# Reshaping a Nanobody Against an ATP-Binding Cassette Protein

A tyrosine sits on a loop of our target, an ATP-binding cassette domain-containing protein from Acinetobacter, offering both a ring for packing and a hydroxyl for hydrogen bonding.

Target sequence: MTQEQQPSIQLHQLTKQFTDQVIFQQINYTWQGTGIFVSSGANGAGKSTLLQMIVGMESLTSGQIYINGHALRQELVAQQLAFVPDIMVAYRFITGREFLAFIASLRQIPMIKALELVDLFAIQTFLDIRFDAMSFGTAKKIMLISAFMSNISILIFDEPTHGLDYKSLQVFQQLLSQAAQNKLILMTCHDLHLQQQLQMKHVDLQDLIGEAA

Starting nanobody: QVQLVESGGGSVQAGGSLRLSCAASGKTSSIQETGWFRQAPGKEREGVAALIHVRNFKYYADSVKGRFTVSLDNAKNTVYLQMNSLKPEDTALYYCAATLVLDLFTDLEKKFDYWGQGTQVTVSA

Predicted starting complex, target first:
């Protein structure tokens, strides 16, 4: 079996500069294989910027990102990986049901897969509420469902436990553990107990950044 | 690059219908999503309807569901907004917008890179 069958995210000489601030300078790194990788480090702005570049929301100054060995193509990002942001800002005026149906259609998976996860999170009664009228926690659960229901090999989560109550966190842990068996999961997470319990693999962004300015 | 030109606006009495057109030119085969937005004077611009091209997936704001229909004519590179049962509160400047990237994460109004000039719709009581 070759490494070409394993999911991967590769940063190749990745540079990101805003106007007067260099965030990353010629970073080379590869996440390879299945499991849960947590991005850590003191520079929180750098962590969010990195995830945004990987999912195509933020441009690179120079360098390249490869997803499963293929150059990242912004027009195809939603088909290459599944991303859950910390806060839902898109599609605020549609319902959770409409959002899940859209993702199911986009990824050509049966809607029943989404509904099974809705049952697991016990949020059936909130599906017909618009995102702009939902609680933060309910919106988070619907976004997580959209990722876990998918047949995508790479999942990217920005603070996925933010807004989850205890019971929902247990469901999330179960789904995360199951997904990690065959998916590359890259996330940010402040919950140290969860990180240890699920044997997350740490990547400290300070170790990737060259000499600090 | 993509250019968008709206047409079909005008004045109509409440209960009437109008059909807006969004004709696209340039790299039209690269368009992933087309949205319709509107802005009344003194109000924020709001999303009205959108069509995702790859799966012909359509979605609508609650205020227009059942009254408005979005559709695509690939041969003409034109997206239509059929507006039925119009109400005075539908009065606004209507824009179409397009993106070449299917972006599920960025604010709806901010993810569209290409915008038309707008077409006025006025609905009288």

All structures and binding outcomes here are computed, not measured. Numbering is sequential along each chain, not an antibody scheme, and residues are the binder's unless assigned to the target.

That tyrosine is target Y91. At the start, it hydrogen-bonds to K111 in the nanobody's CDR3 loop and meets Y59 in CDR2. Nearby, I52 and F57 rest against the target's helical F102, while framework D62 forms a salt bridge with target R130.

## L100->N + K111->F

Q: What happens to affinity when L100->N + K111->F is introduced?

A: Predicted affinity falls sharply. In CDR3, L100 only grazes target E75, but K111 hydrogen-bonds to target Y91, which phenylalanine cannot do. That loss may matter, although the candidate has no reliable pose and either change could be responsible.

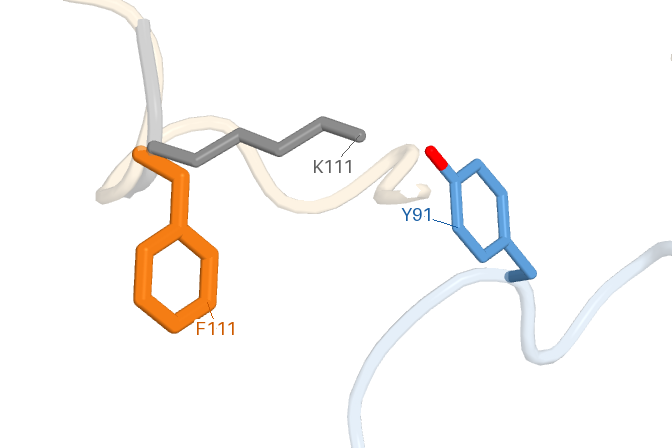
K111->F overlaid on the earlier pose near target Y91, with the old side chain gray, the new orange and target residues blue. Throughout, dashed lines are the polar contacts of just the one model drawn; the text counts only contacts that most of the models share.

## L108->F

Q: Does L108->F make this a weaker binder?

A: No, predicted binding is about the same. Leucine and phenylalanine at this CDR3 position both lie against target F93, so the ring alone seems to add little. We keep the starting design.

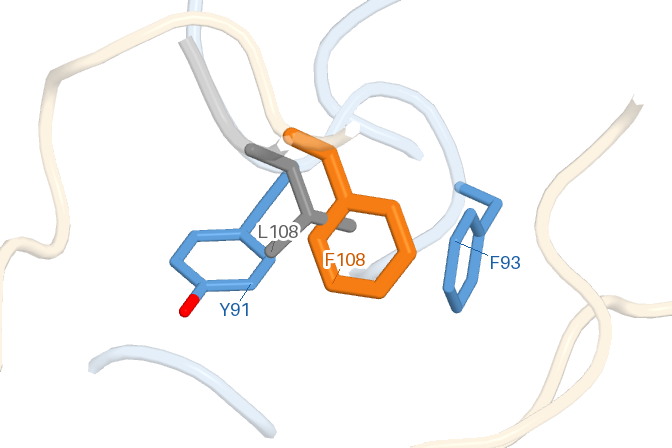
L108->F beside target Y91 and F93.

## E33->Q

Q: How does E33->Q compare with the best design so far?

A: It probably underperforms, with weaker predicted binding. E33 in CDR1 lightly touches target Y91, while the glutamine candidate cannot be placed with confidence. The side chains are similar in size, suggesting that the charged carboxylate matters.

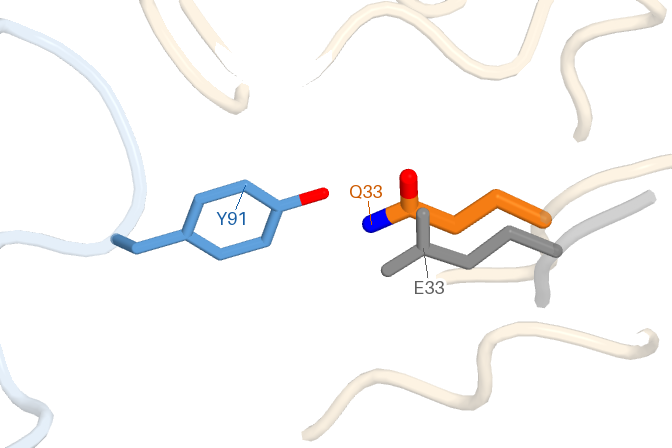
E33->Q beside target Y91.

## L102->F + F105->S

Q: Briefly, what does L102->F + F105->S do to binding?

A: It greatly impairs predicted binding. In CDR3, L102 contacts target L106, and F105 meets target M57 and F83. One change adds bulk and the other removes it, but without a dependable pose we cannot separate their effects.

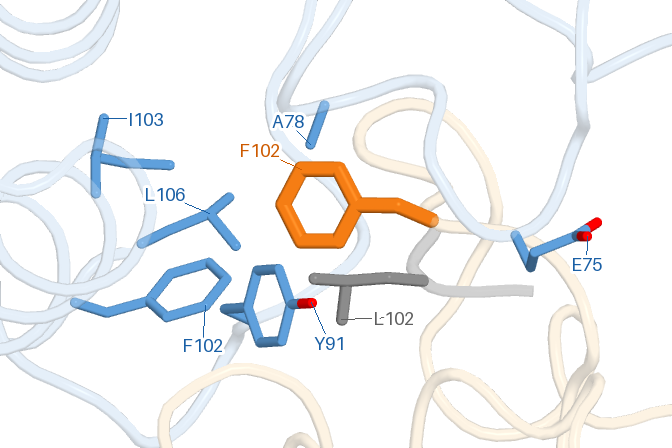
L102->F near target Y91, F102 and L106.

## I52->L + F105->V

Q: What happens to affinity with I52->L + F105->V?

A: Predicted affinity falls. Leucine alters the branching of a side chain that fits against target F102, and valine shortens the one reaching target M57 and F83. The new pose is uncertain, but staying hydrophobic is apparently not enough.

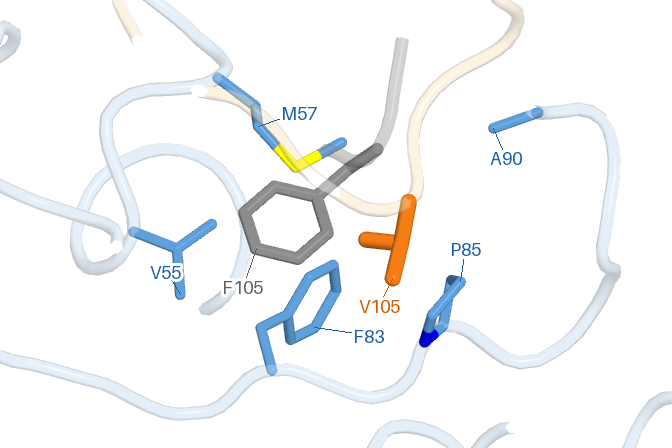
F105->V near target M57 and F83.

## L108->F + K111->R

Q: Does L108->F + K111->R weaken the binder?

A: No, it is predicted to bind more strongly. F108 keeps leucine's contact with target F93. Where lysine hydrogen-bonds to target Y91, arginine lies against that tyrosine and hydrogen-bonds to the backbone of target A90, a double role that suits its flat guanidinium group.

Since L108->F alone is neutral, the gain points to arginine, at least alongside F108. Both changes carry forward.

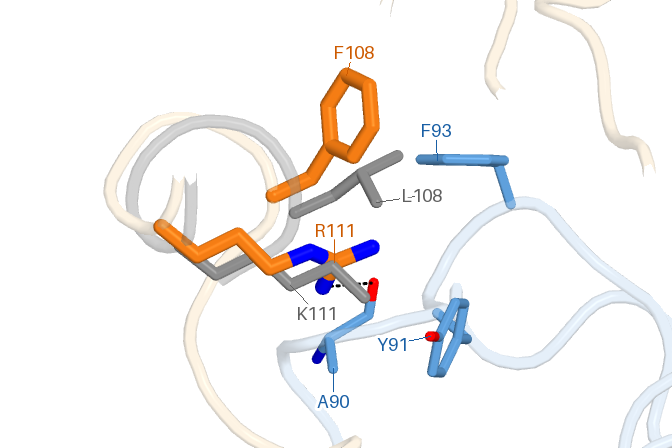
L108->F + K111->R with target A90, Y91 and F93.

## L102->Q + D107->Y

Q: How does L102->Q + D107->Y fare against the best design so far?

A: It is predicted to underperform badly. L102 now skims target Y91 and L106, and D107 skims target V89 and A90. Added polarity or crowding could disturb CDR3, but these light contacts do not explain why no credible pose emerges.

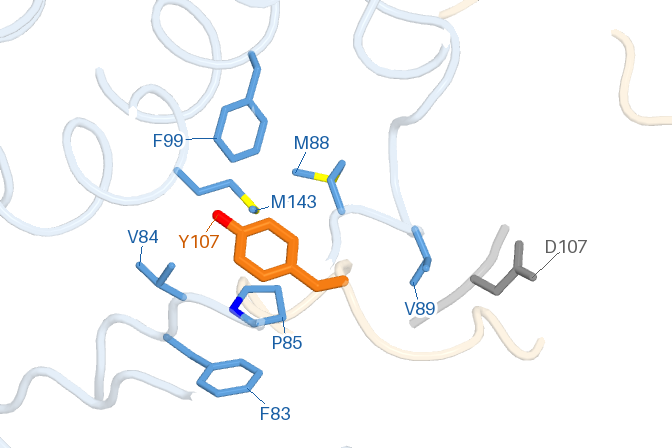
D107->Y overlaid on the earlier pose near target F83, P85 and V89.

## F57->N + D107->T

Q: In short, how does F57->N + D107->T affect binding?

A: Modelled binding suffers severely. Asparagine removes the ring resting on target F102, while threonine removes a charge near target V89 and A90. Lost aromatic packing is a plausible cause, though neither change is isolated and the pose is unresolved.

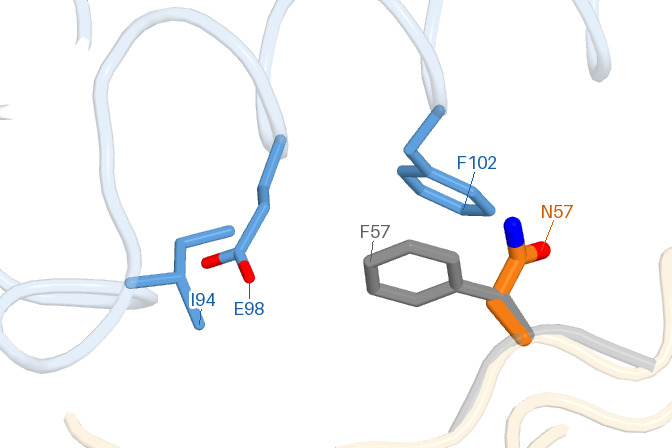
F57->N overlaid on the earlier pose near target I94, E98 and F102.

## Q32->Y + Y59->R + F108->W

Q: Where does affinity go with Q32->Y + Y59->R + F108->W?

A: Computed affinity drops steeply. Q32 in CDR1 has no steady partner, but Y59 covers target Y91, F93 and I94, and F108 also meets target F93. That largely nonpolar patch may resist arginine's charge or tryptophan's bulk; there is no trustworthy pose to tell us.

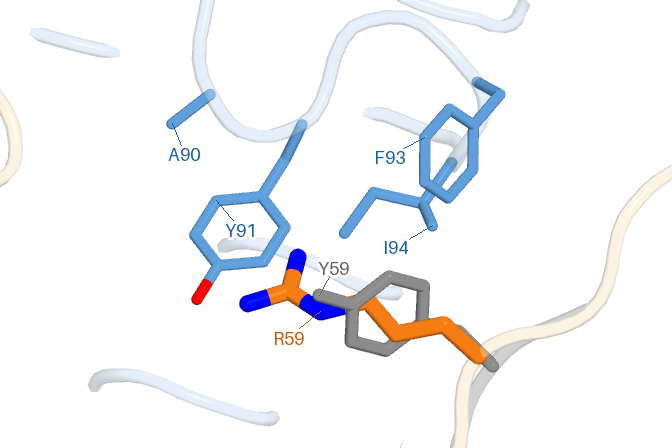
Y59->R overlaid on the earlier pose near target Y91, F93 and I94.

## L102->V + R111->T

Q: Is the binder weaker with L102->V + R111->T?

A: Yes, far weaker in the prediction. Valine trims a side chain that only brushes target Y91 and L106. Threonine is probably too short to replace arginine at target A90 and Y91, though the new contacts are unknown and both changes may contribute.

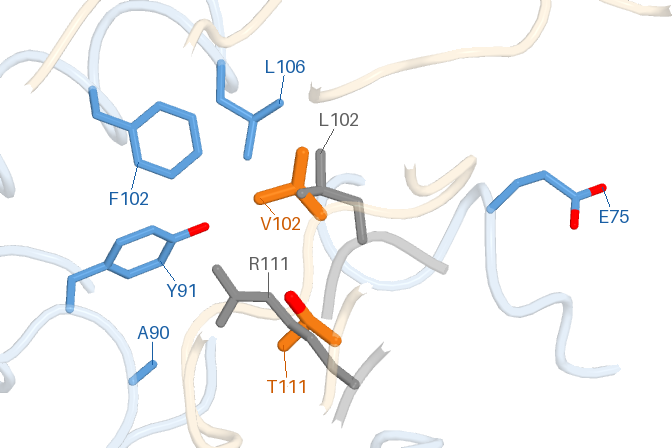
L102->V + R111->T near target A90, Y91 and L106.

## N56->D + F112->M

Q: How does N56->D + F112->M measure up to the best design so far?

A: It probably outperforms it, with stronger predicted binding. Neither position 56 in CDR2 nor 112 in CDR3 holds a steady target contact before or after, so contacts do not explain the gain. We keep both changes.

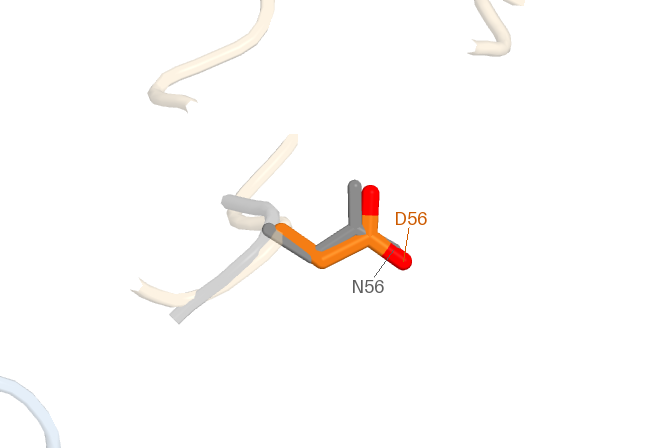
N56->D, with no target residue close enough to draw.

## R55->V + Y59->M + F105->N

Q: Briefly, what does R55->V + Y59->M + F105->N mean for binding?

A: It improves predicted binding. In CDR2, valine gives up arginine's hydrogen bond to the backbone of target S105 and its contact with target Q108, merely brushing target S105 and L106. N105 still meets target M57 and F83 but loses target V55 and V77.

Meanwhile, M59 keeps tyrosine's partners and adds target F102, and F57 gains target A101. Flexible methionine may fit well between the target's loop and helix, but no single change can claim the credit. All three carry forward.

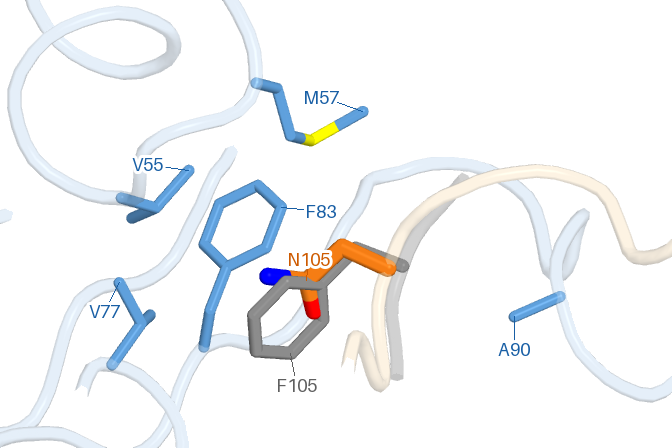
F105->N near target V55, M57, V77 and F83.

## I52->L + F57->L + T106->D

Q: What becomes of affinity with I52->L + F57->L + T106->D?

A: Predicted affinity plunges. Both leucines reshape side chains that sit on target F102, and aspartate brings charge to a CDR3 position grazing target M57 and A90. Poorer fit or unpaired charge could explain why no convincing pose remains.

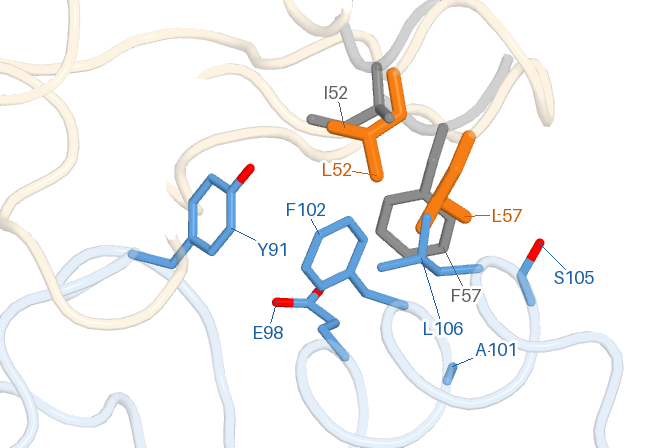
F57->L + I52->L near target A101, F102 and L106.

## M59->Y + T106->I

Q: Does M59->Y + T106->I weaken binding?

A: Yes, predicted binding is much weaker. M59 reaches target F102, which tyrosine in the earlier designs does not, and isoleucine replaces a hydroxyl with bulk near target M57 and A90. The pose is uncertain. Because those designs tolerate Y59, suspicion falls on I106 or on tyrosine's altered surroundings.

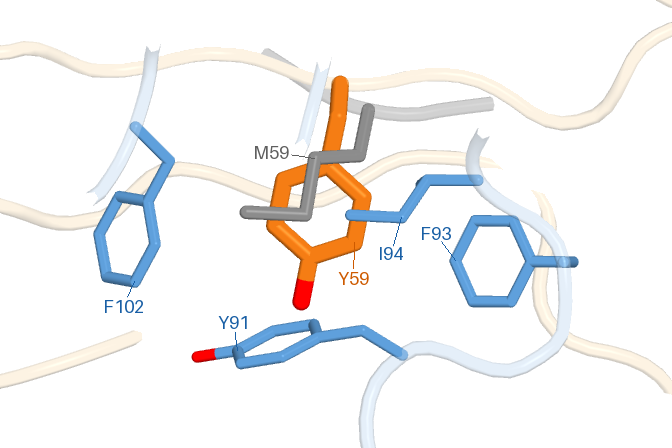
M59->Y with target Y91, F93, I94 and F102.

## I52->K + F57->W

Q: Where does I52->K + F57->W stand against the best design so far?

A: It is expected to fall far short. I52 and F57 share target F102, with F57 also on target A101. No reliable pose results, but a charge and a larger ring may both suit this nonpolar helix face poorly.

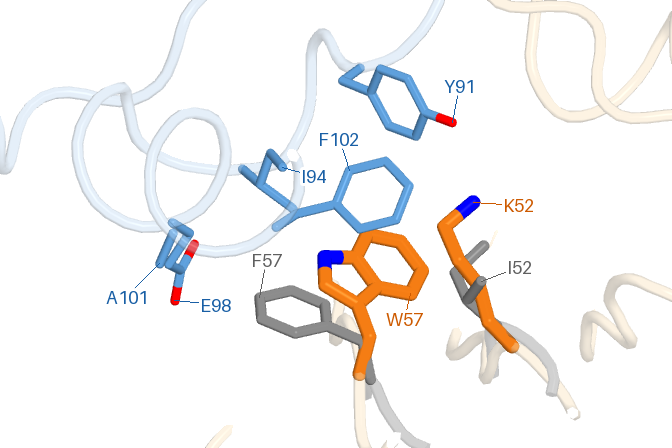
F57->W + I52->K overlaid on the earlier pose near target A101 and F102.

## N105->G

Q: In brief, what does N105->G do to binding?

A: Computed binding improves. Asparagine rests against target M57 and F83, whereas glycine only skims them and target V89. Extra packing here cannot be the reason; perhaps glycine relaxes CDR3 or avoids burying a polar amide. We keep it.

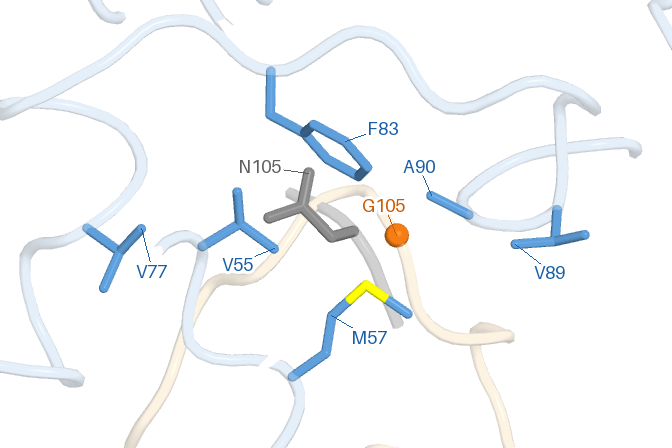
N105->G near target M57, F83 and V89.

## E33->M + F57->N + M59->E

Q: What happens to affinity when E33->M + F57->N + M59->E is introduced?

A: Predicted affinity falls heavily. E33 now hydrogen-bonds to target Y91, F57 covers target A101, F102 and S105, and M59 spans target Y91, F93, I94 and F102. Swapping polar and nonpolar character at all three positions probably mismatches these partners, and the candidate finds no dependable pose.

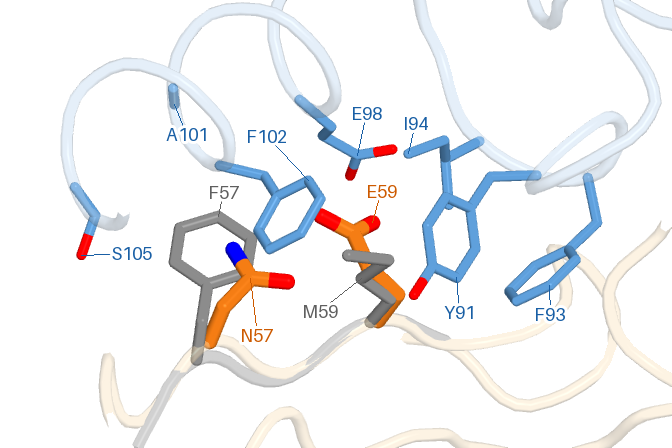
M59->E + F57->N overlaid on the earlier pose near target Y91, I94 and F102.

## Q32->Y + G105->P + T106->I

Q: Does Q32->Y + G105->P + T106->I make a weaker binder?

A: Yes, a much weaker one by prediction. Position 32 trades light contact with target E75 and L76 for target L106. Proline settles against target M57 and F83, while I106 still skims target V89 and A90 but leaves target M57. Elsewhere, L104 gains target Y91, and binder V55 loses its packing against target L106.

These mixed shifts hardly explain so large a drop, though proline may constrain the loop. T106->I appears in two poor candidates, but never alone.

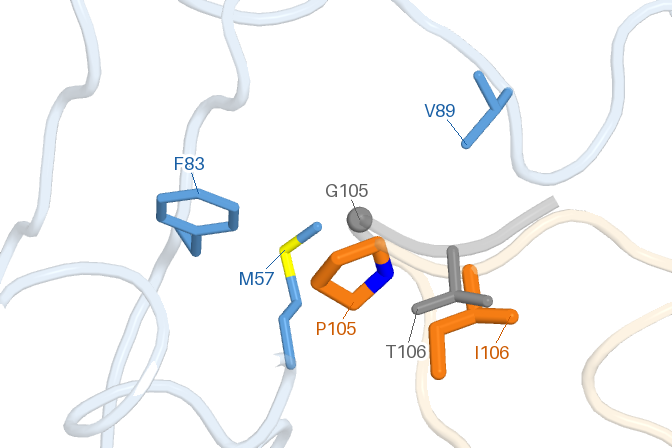
G105->P + T106->I near target M57, F83 and V89.

## The resulting design

The best design overall carries R55->V + N56->D + Y59->M + F105->G + L108->F + K111->R + F112->M. It is predicted to bind far better than the start, with a confidently modelled interface.

Final sequence: QVQLVESGGGSVQAGGSLRLSCAASGKTSSIQETGWFRQAPGKEREGVAALIHVVDFKMYADSVKGRFTVSLDNAKNTVYLQMNSLKPEDTALYYCAATLVLDLGTDFEKRMDYWGQGTQVTVSA

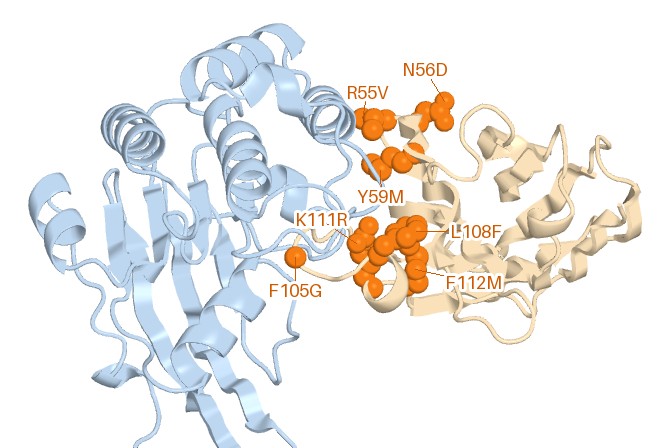
The final complex, with the target pale blue, the binder pale orange and side chains that differ from the start as orange spheres.

## What this target wants

The predictions favor nonpolar cover for target F102, supplied by I52, F57, M59 and L104. Around target Y91, they favor packing from M59, F108 and R111, plus hydrogen bonds from E33 and R111, whose long side chain also reaches the backbone of target A90. Charged framework residues complete the interface, pairing D62 with target R130 and K65 with target E98.

Position 105 needs no large side chain: glycine is preferred to asparagine despite touching less. The predictions argue against neutralizing E33. More tentatively, because these changes come in groups, they disfavor charge at 52 or 59, shortening R111, and replacing F57, L102, T106 or D107.